# Shaping a minibinder against the CI repressor

Target, the CI repressor: MTAIQKAIETVGGQTALAENLGVKQAHVWNWLWRNKRAPAKYIRQISKATNGSVSESDLLRDHEQQAIKD

Starting design, a 93-residue minibinder: SKEEIIDVMGEILMELEEQAEDEEDENEFYQIIEKLEKASEKEDLIKAFLEALKNLSAKNKKIVKKKAEKILKKRNLSPEVVRFLKKIIKVAN

A model of the two together, with the target as the first chain:
Amino acid sequence: MTAIQKAIETVGGQTALAENLGVKQAHVWNWLWRNKRAPAKYIRQISKATNGSVSESDLLRDHEQQAIKD
Amino acid sequence: SKEEIIDVMGEILMELEEQAEDEEDENEFYQIIEKLEKASEKEDLIKAFLEALKNLSAKNKKIVKKKAEKILKKRNLSPEVVRFLKKIIKVAN
């Protein structure tokens, strides 16, 4: 399970995360399904939205997994 | 590939949200996202997306059709992506 997926579940859904961050819902859908990671510029905000349950390091690890995926 | 299909879905979802003009459009879009959130596998996601398109208003079906036609003009589309785009257009008519 990706950290972006855990973050979405923690805040109560894709719509809830999008509203928290001030971004479009389609972007959160793309992070989950297309990119499988949140953009680096939102990592801190996402971690804060989860009250730290999903750490910045967890979200950064999604980037590392996409880069090393083989 | 399924990844290419998901990319197409993402582009269409972005267009629908960008073109939303009123509360009815926004509610319809939220219903699509909610339906897609129930999917656990890529194939379930694709099926749910096509079903959600069938229930769109005429306005939003036109938006989907126009976007799908624009994507079809791109080069290097796999046969699977071309078939998916044509199915979207058929459902959105």

The site on the target is mostly helical. It includes Ile8, Gly13, Gln14 and Thr15, the stretch from Lys24 to His27, and Trp29, Asn30, Trp33 and Arg34.

Every structure here is modeled, and every statement about binding is a prediction from those models, not a measurement. Each step edits the baseline, the best design so far.

## The binder's first three helices

Step 1. What does p.Met14Arg do in helix 1? The starting design has no reliable placement on the target, so the contacts of Met14 are unknown.

Prediction: The variant is predicted to bind more weakly and is dropped. Its placement is also uncertain, so no contact explains why.

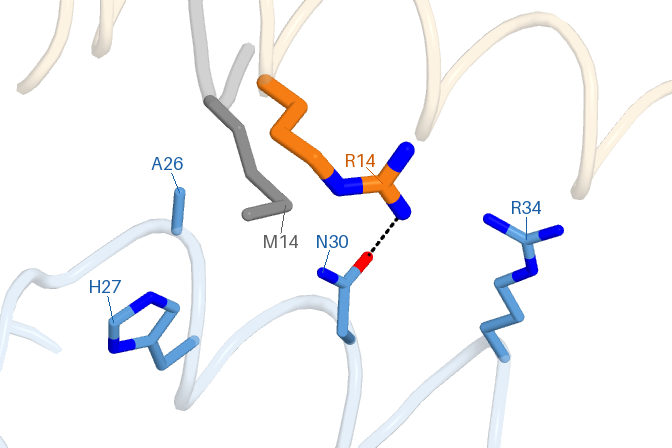
Edit p.Met14Arg, with the old side chain gray, the new one orange, and target Ala26, His27, Asn30 and Arg34 blue. Only one of the repeated predictions is pictured each time, with dashes for its possible hydrogen bonds; the discussion ignores those that don't recur across predictions.

Step 2. What about p.Glu37Leu/p.Leu45Val, in helices 2 and 3, where neither old residue has a known partner?

Prediction: The pair comes out behind in the prediction. No dependable complex emerges, and the two effects cannot be separated.

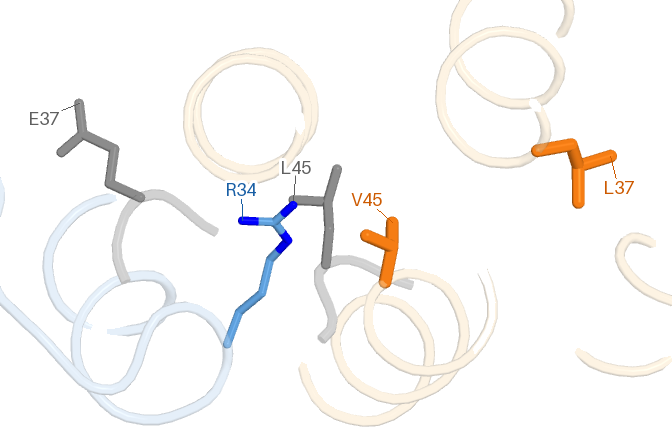
Edits p.Glu37Leu/p.Leu45Val near target Arg34, with the old binder laid onto the new pose.

Step 3. How does p.Leu45Ala, which trims the same leucine to a methyl group, fare alone?

Prediction: Predicted affinity falls. The binder still has no settled position, so any loss of hydrophobic packing is conjecture.

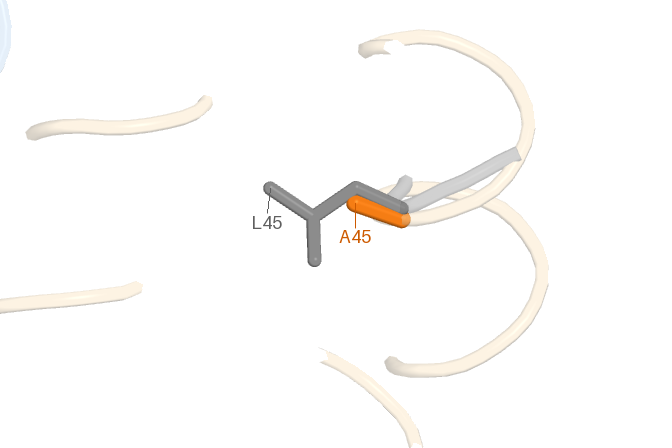
Edit p.Leu45Ala, with the old binder overlaid on the new pose and no target residue close enough to draw.

Step 4. What follows from p.Ile6Met/p.Glu17Lys, at two helix 1 positions whose contacts are undefined?

Prediction: Predicted binding is reduced, and the starting design remains the baseline. The model is too uncertain to implicate either the flexible methionine or the reversed charge.

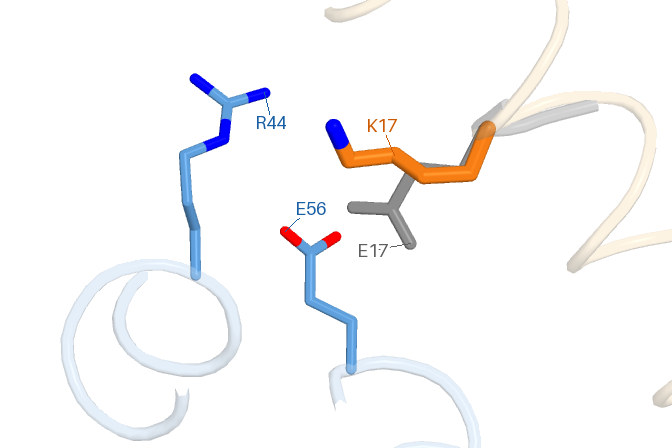
Edit p.Glu17Lys near target Arg44 and Glu56, with the old binder superimposed on the new pose.

Step 5. What happens with p.Asp7Ala, which removes a helix 1 carboxylate that has no assigned partner?

Prediction: Predicted affinity rises, and this becomes the baseline. The binder now takes a definite position, with Ala7 against target Arg34. Alanine favors helices more than aspartate does and is easier to bury, which may matter more than offering arginine an opposite charge here.

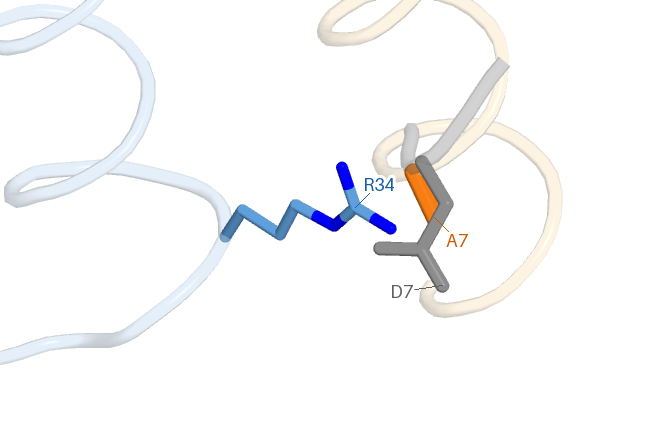
Edit p.Asp7Ala beside target Arg34.

## The target helix from Gln25 to Arg34

Step 6. What is the effect of p.Met14Leu/p.Ile33Met? Binder Met14 rests on target Ala26 and His27, while Ile33 in helix 2 meets target Gln14 and Trp29.

Prediction: The design is predicted to bind more tightly, and both edits are carried forward. Leu14 keeps the same partners, and Met33 lies against target Gln25 and Trp29. The backbone of binder Gly10 gains a hydrogen bond to target Asn30, although binder Phe29 and Tyr30 leave target Gln25 and Thr15, respectively. The helices may sit better, but neither edit can claim the credit alone.

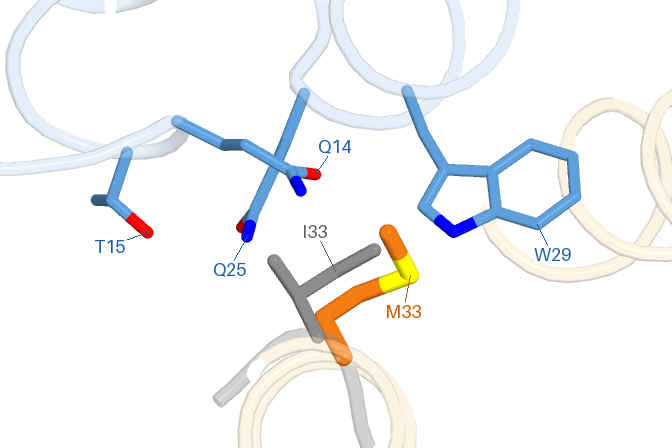
Edit p.Ile33Met among target Gln14, Thr15, Gln25 and Trp29.

Step 7. How does helix 1 respond to p.Ile6Leu/p.Leu14Pro? Ile6 touches target Trp29, Trp33 and Arg34, and Leu14 covers target Ala26 and His27.

Prediction: Predicted binding is weaker, so the baseline stands. On the target, Leu6 retains only Trp29 and Pro14 only Ala26. Binder Glu17 loses its packing against Ala26, while binder Tyr30 and Glu37 reach target Thr15 and Gly13. Proline tends to distort helices, but either edit could contribute.

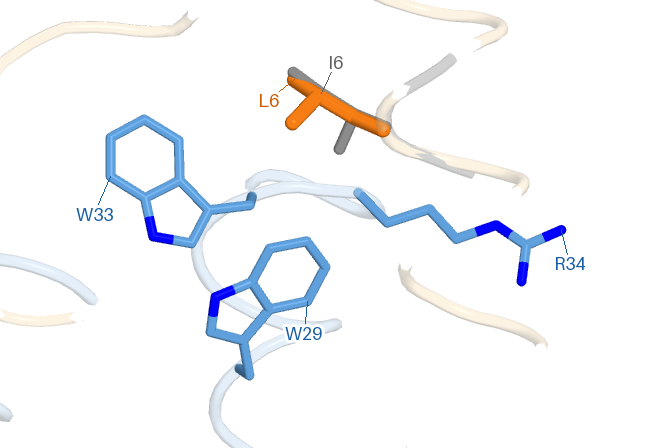
Edit p.Ile6Leu, from the paired variant, with target Trp29, Trp33 and Arg34.

Step 8. What does p.Ile6Leu do by itself, at the same contact with target Trp29, Trp33 and Arg34?

Prediction: Predicted affinity falls sharply. Leu6 touches only Trp33, and the hydrogen bond from binder Gly10 to target Asn30 disappears. Leucine and isoleucine are isomers, so the fit probably depends on where the side chain branches. The contacts do not explain why the loss is milder with Pro14 present.

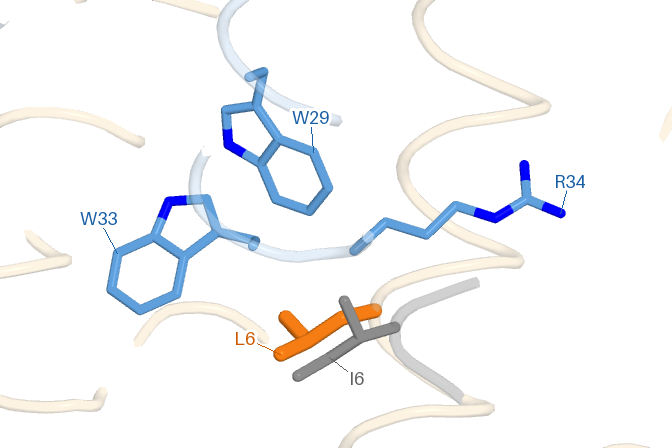
Edit p.Ile6Leu alone, with target Trp29, Trp33 and Arg34.

## Around the target's Trp29 and Trp33

Step 9. What comes of p.Ser40Thr/p.Leu45Val? Ser40, in a binder loop, has no lasting target contact, while Leu45 leans on target Trp29 and Trp33.

Prediction: Predicted binding is improved, and the pair joins the baseline. Thr40 grazes Trp33, and Val45 keeps both tryptophans. Binder Tyr30 regains target Thr15 as binder Leu36 leaves Trp29. A subtle repacking may be responsible. Valine also appears in step 2, with a different companion and baseline, so it cannot be called favorable in itself.

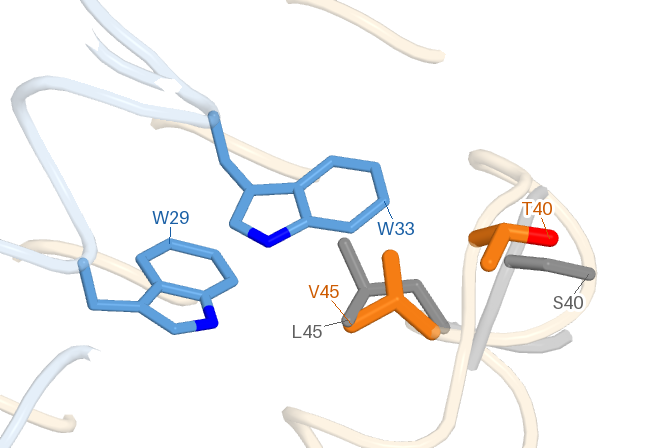
Edits p.Ser40Thr/p.Leu45Val beside target Trp29 and Trp33.

Step 10. What if p.Ile6Trp puts an aromatic side chain where isoleucine meets target Trp29, Trp33 and Arg34?

Prediction: The variant comes out far behind in the prediction and can no longer be placed reliably. Tryptophan is probably too bulky for a spot that, judging from leucine, is sensitive to shape.

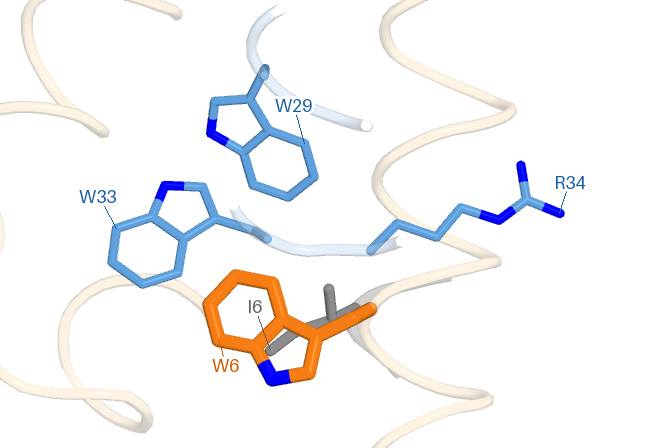
Edit p.Ile6Trp with target Trp29, Trp33 and Arg34.

Step 11. How does p.Glu41Thr/p.Ile88Val fare? Binder loop residue Glu41 brushes target Trp33, and Ile88 in helix 5 has no regular contact with the target.

Prediction: Predicted binding is reduced, and neither edit is kept. Thr41 still brushes Trp33, and Val88 gains no partner, so the contacts offer no explanation.

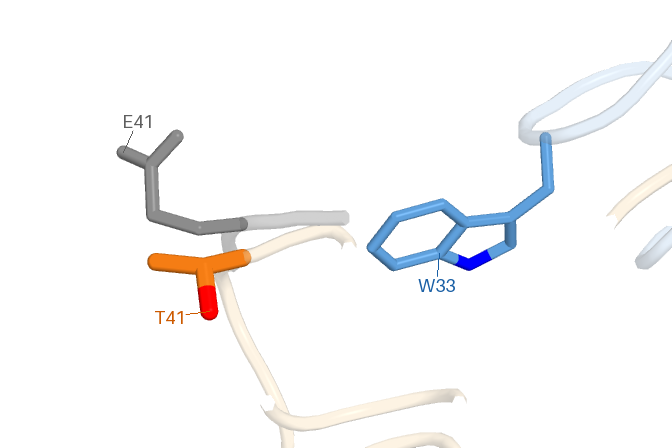
Edit p.Glu41Thr near target Trp33.

Step 12. What does p.Met9Asn do where helix 1 lies against target Trp29?

Prediction: The design is predicted to bind much more weakly. Asn9 still touches Trp29, but binder Tyr30 loses target Thr15. A short polar amide likely covers the indole ring less well than methionine, and it is also less suited to a helix.

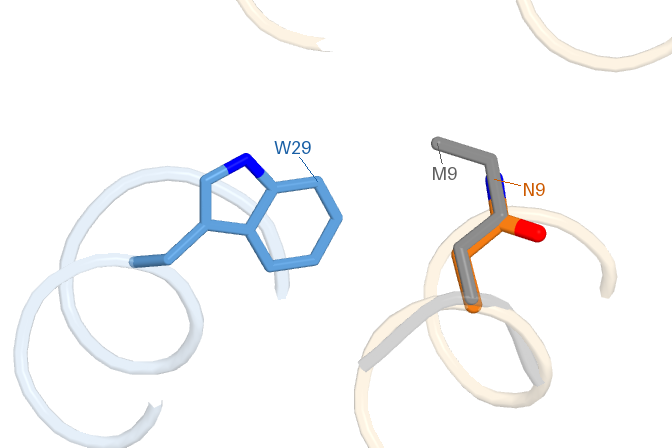
Edit p.Met9Asn against target Trp29.

## The flanks of the interface

Step 13. What changes with p.Tyr30Gln, in helix 2, where the tyrosine rests on target Thr15?

Prediction: Predicted binding is essentially unchanged, and the baseline keeps tyrosine. Gln30 forms a hydrogen bond to Thr15, and binder Leu36 returns to target Trp29. These gains may roughly offset the lost ring.

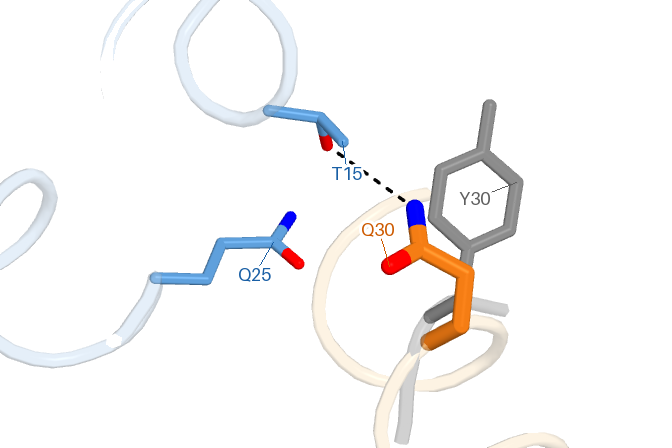
Edit p.Tyr30Gln with target Thr15 and Gln25.

Step 14. What about the loop edits p.Asp22Ser/p.Glu41Thr? Asp22 has no consistent target partner, and Glu41 only skims target Trp33.

Prediction: The pair comes out about level in the prediction and is not adopted. Ser22 finds no partner, and Thr41 skims Trp33. Binder Lys42 comes near the similarly charged target Lys36, with no evident net cost.

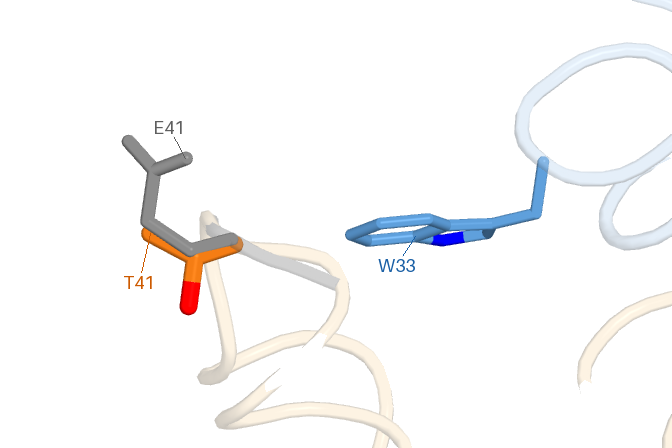
Edit p.Glu41Thr, from the double loop variant, beside target Trp33.

Step 15. What does p.Glu41Thr do alone, at that glancing contact with target Trp33?

Prediction: Predicted affinity holds about steady, and the baseline stays. The light contact persists. This suggests that the loss in step 11 comes from p.Ile88Val or the combination, perhaps through packing within the binder.

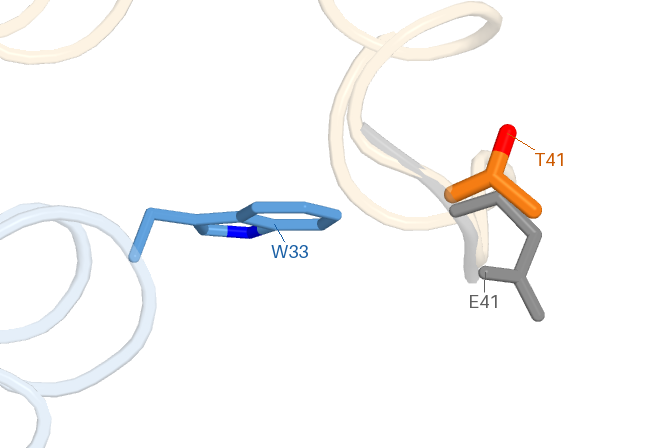
Edit p.Glu41Thr alone, beside target Trp33.

Step 16. What results from p.Leu14Phe/p.Glu37Gln? Leu14 sits on target Ala26 and His27, while Glu37 lies against target Gln14 and hydrogen-bonds to its backbone.

Prediction: Predicted binding is far weaker, and the binder loses its defined position. Phenylalanine may crowd the target, or glutamine may be a poorer partner for that backbone, but the causes cannot be separated.

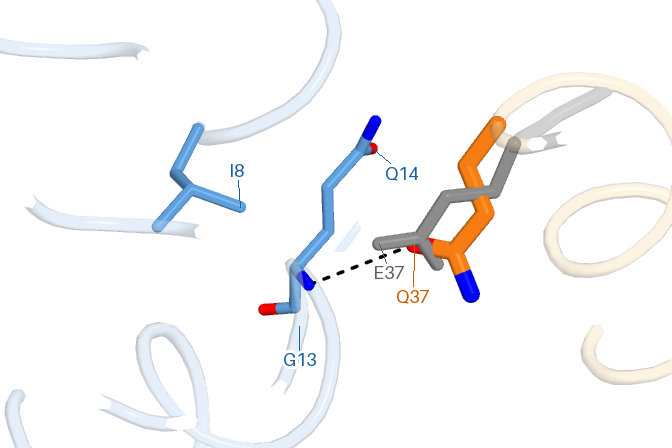
Edit p.Glu37Gln with target Ile8, Gly13 and Gln14.

## The whole interface

The best design is the baseline from step 9: SKEEIIAVMGEILLELEEQAEDEEDENEFYQIMEKLEKATEKEDVIKAFLEALKNLSAKNKKIVKKKAEKILKKRNLSPEVVRFLKKIIKVAN

It carries p.Asp7Ala/p.Met14Leu/p.Ile33Met/p.Ser40Thr/p.Leu45Val. It is predicted to bind far more tightly than the start, with a confidently modeled interface.

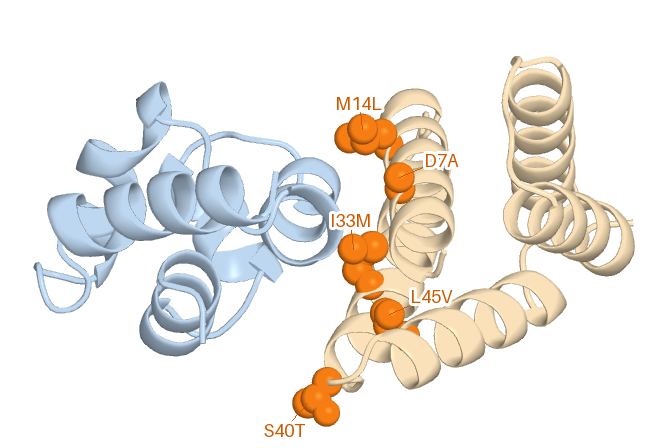
The final complex, with the target pale blue, the binder pale orange, and side chains that differ from the start as orange spheres.

What does this target want from a binder?

The predictions favor a closely fitted hydrophobic surface around target Trp29, supplied by binder Ile6, Met9, Leu13, Met33 and Val45, with Ile6 and Val45 also reaching target Trp33. Single edits give the clearest support to isoleucine at position 6, a small alanine at 7 and a nonpolar methionine at 9. Leucine at 14, facing target Ala26 and His27, is favored only as part of a pair, as are Met33, Thr40 and Val45.

Polar contacts surround this patch in the model. Binder Glu11 forms a salt bridge with target Arg34, and the Gly10 backbone bonds to target Asn30. Binder Glu17 hydrogen-bonds to the target backbone at Gln25 and Ala26, and Glu37 does so at Gln14. None of these binder residues is tested alone. At the edges, position 30 accepts glutamine and position 41 accepts threonine.

The predictions disfavor leucine or tryptophan at position 6 and asparagine at 9. Paired edits also suggest caution with proline or phenylalanine at 14, with replacing Glu17 or Glu37, and with trimming Ile88, even though it lies outside the interface.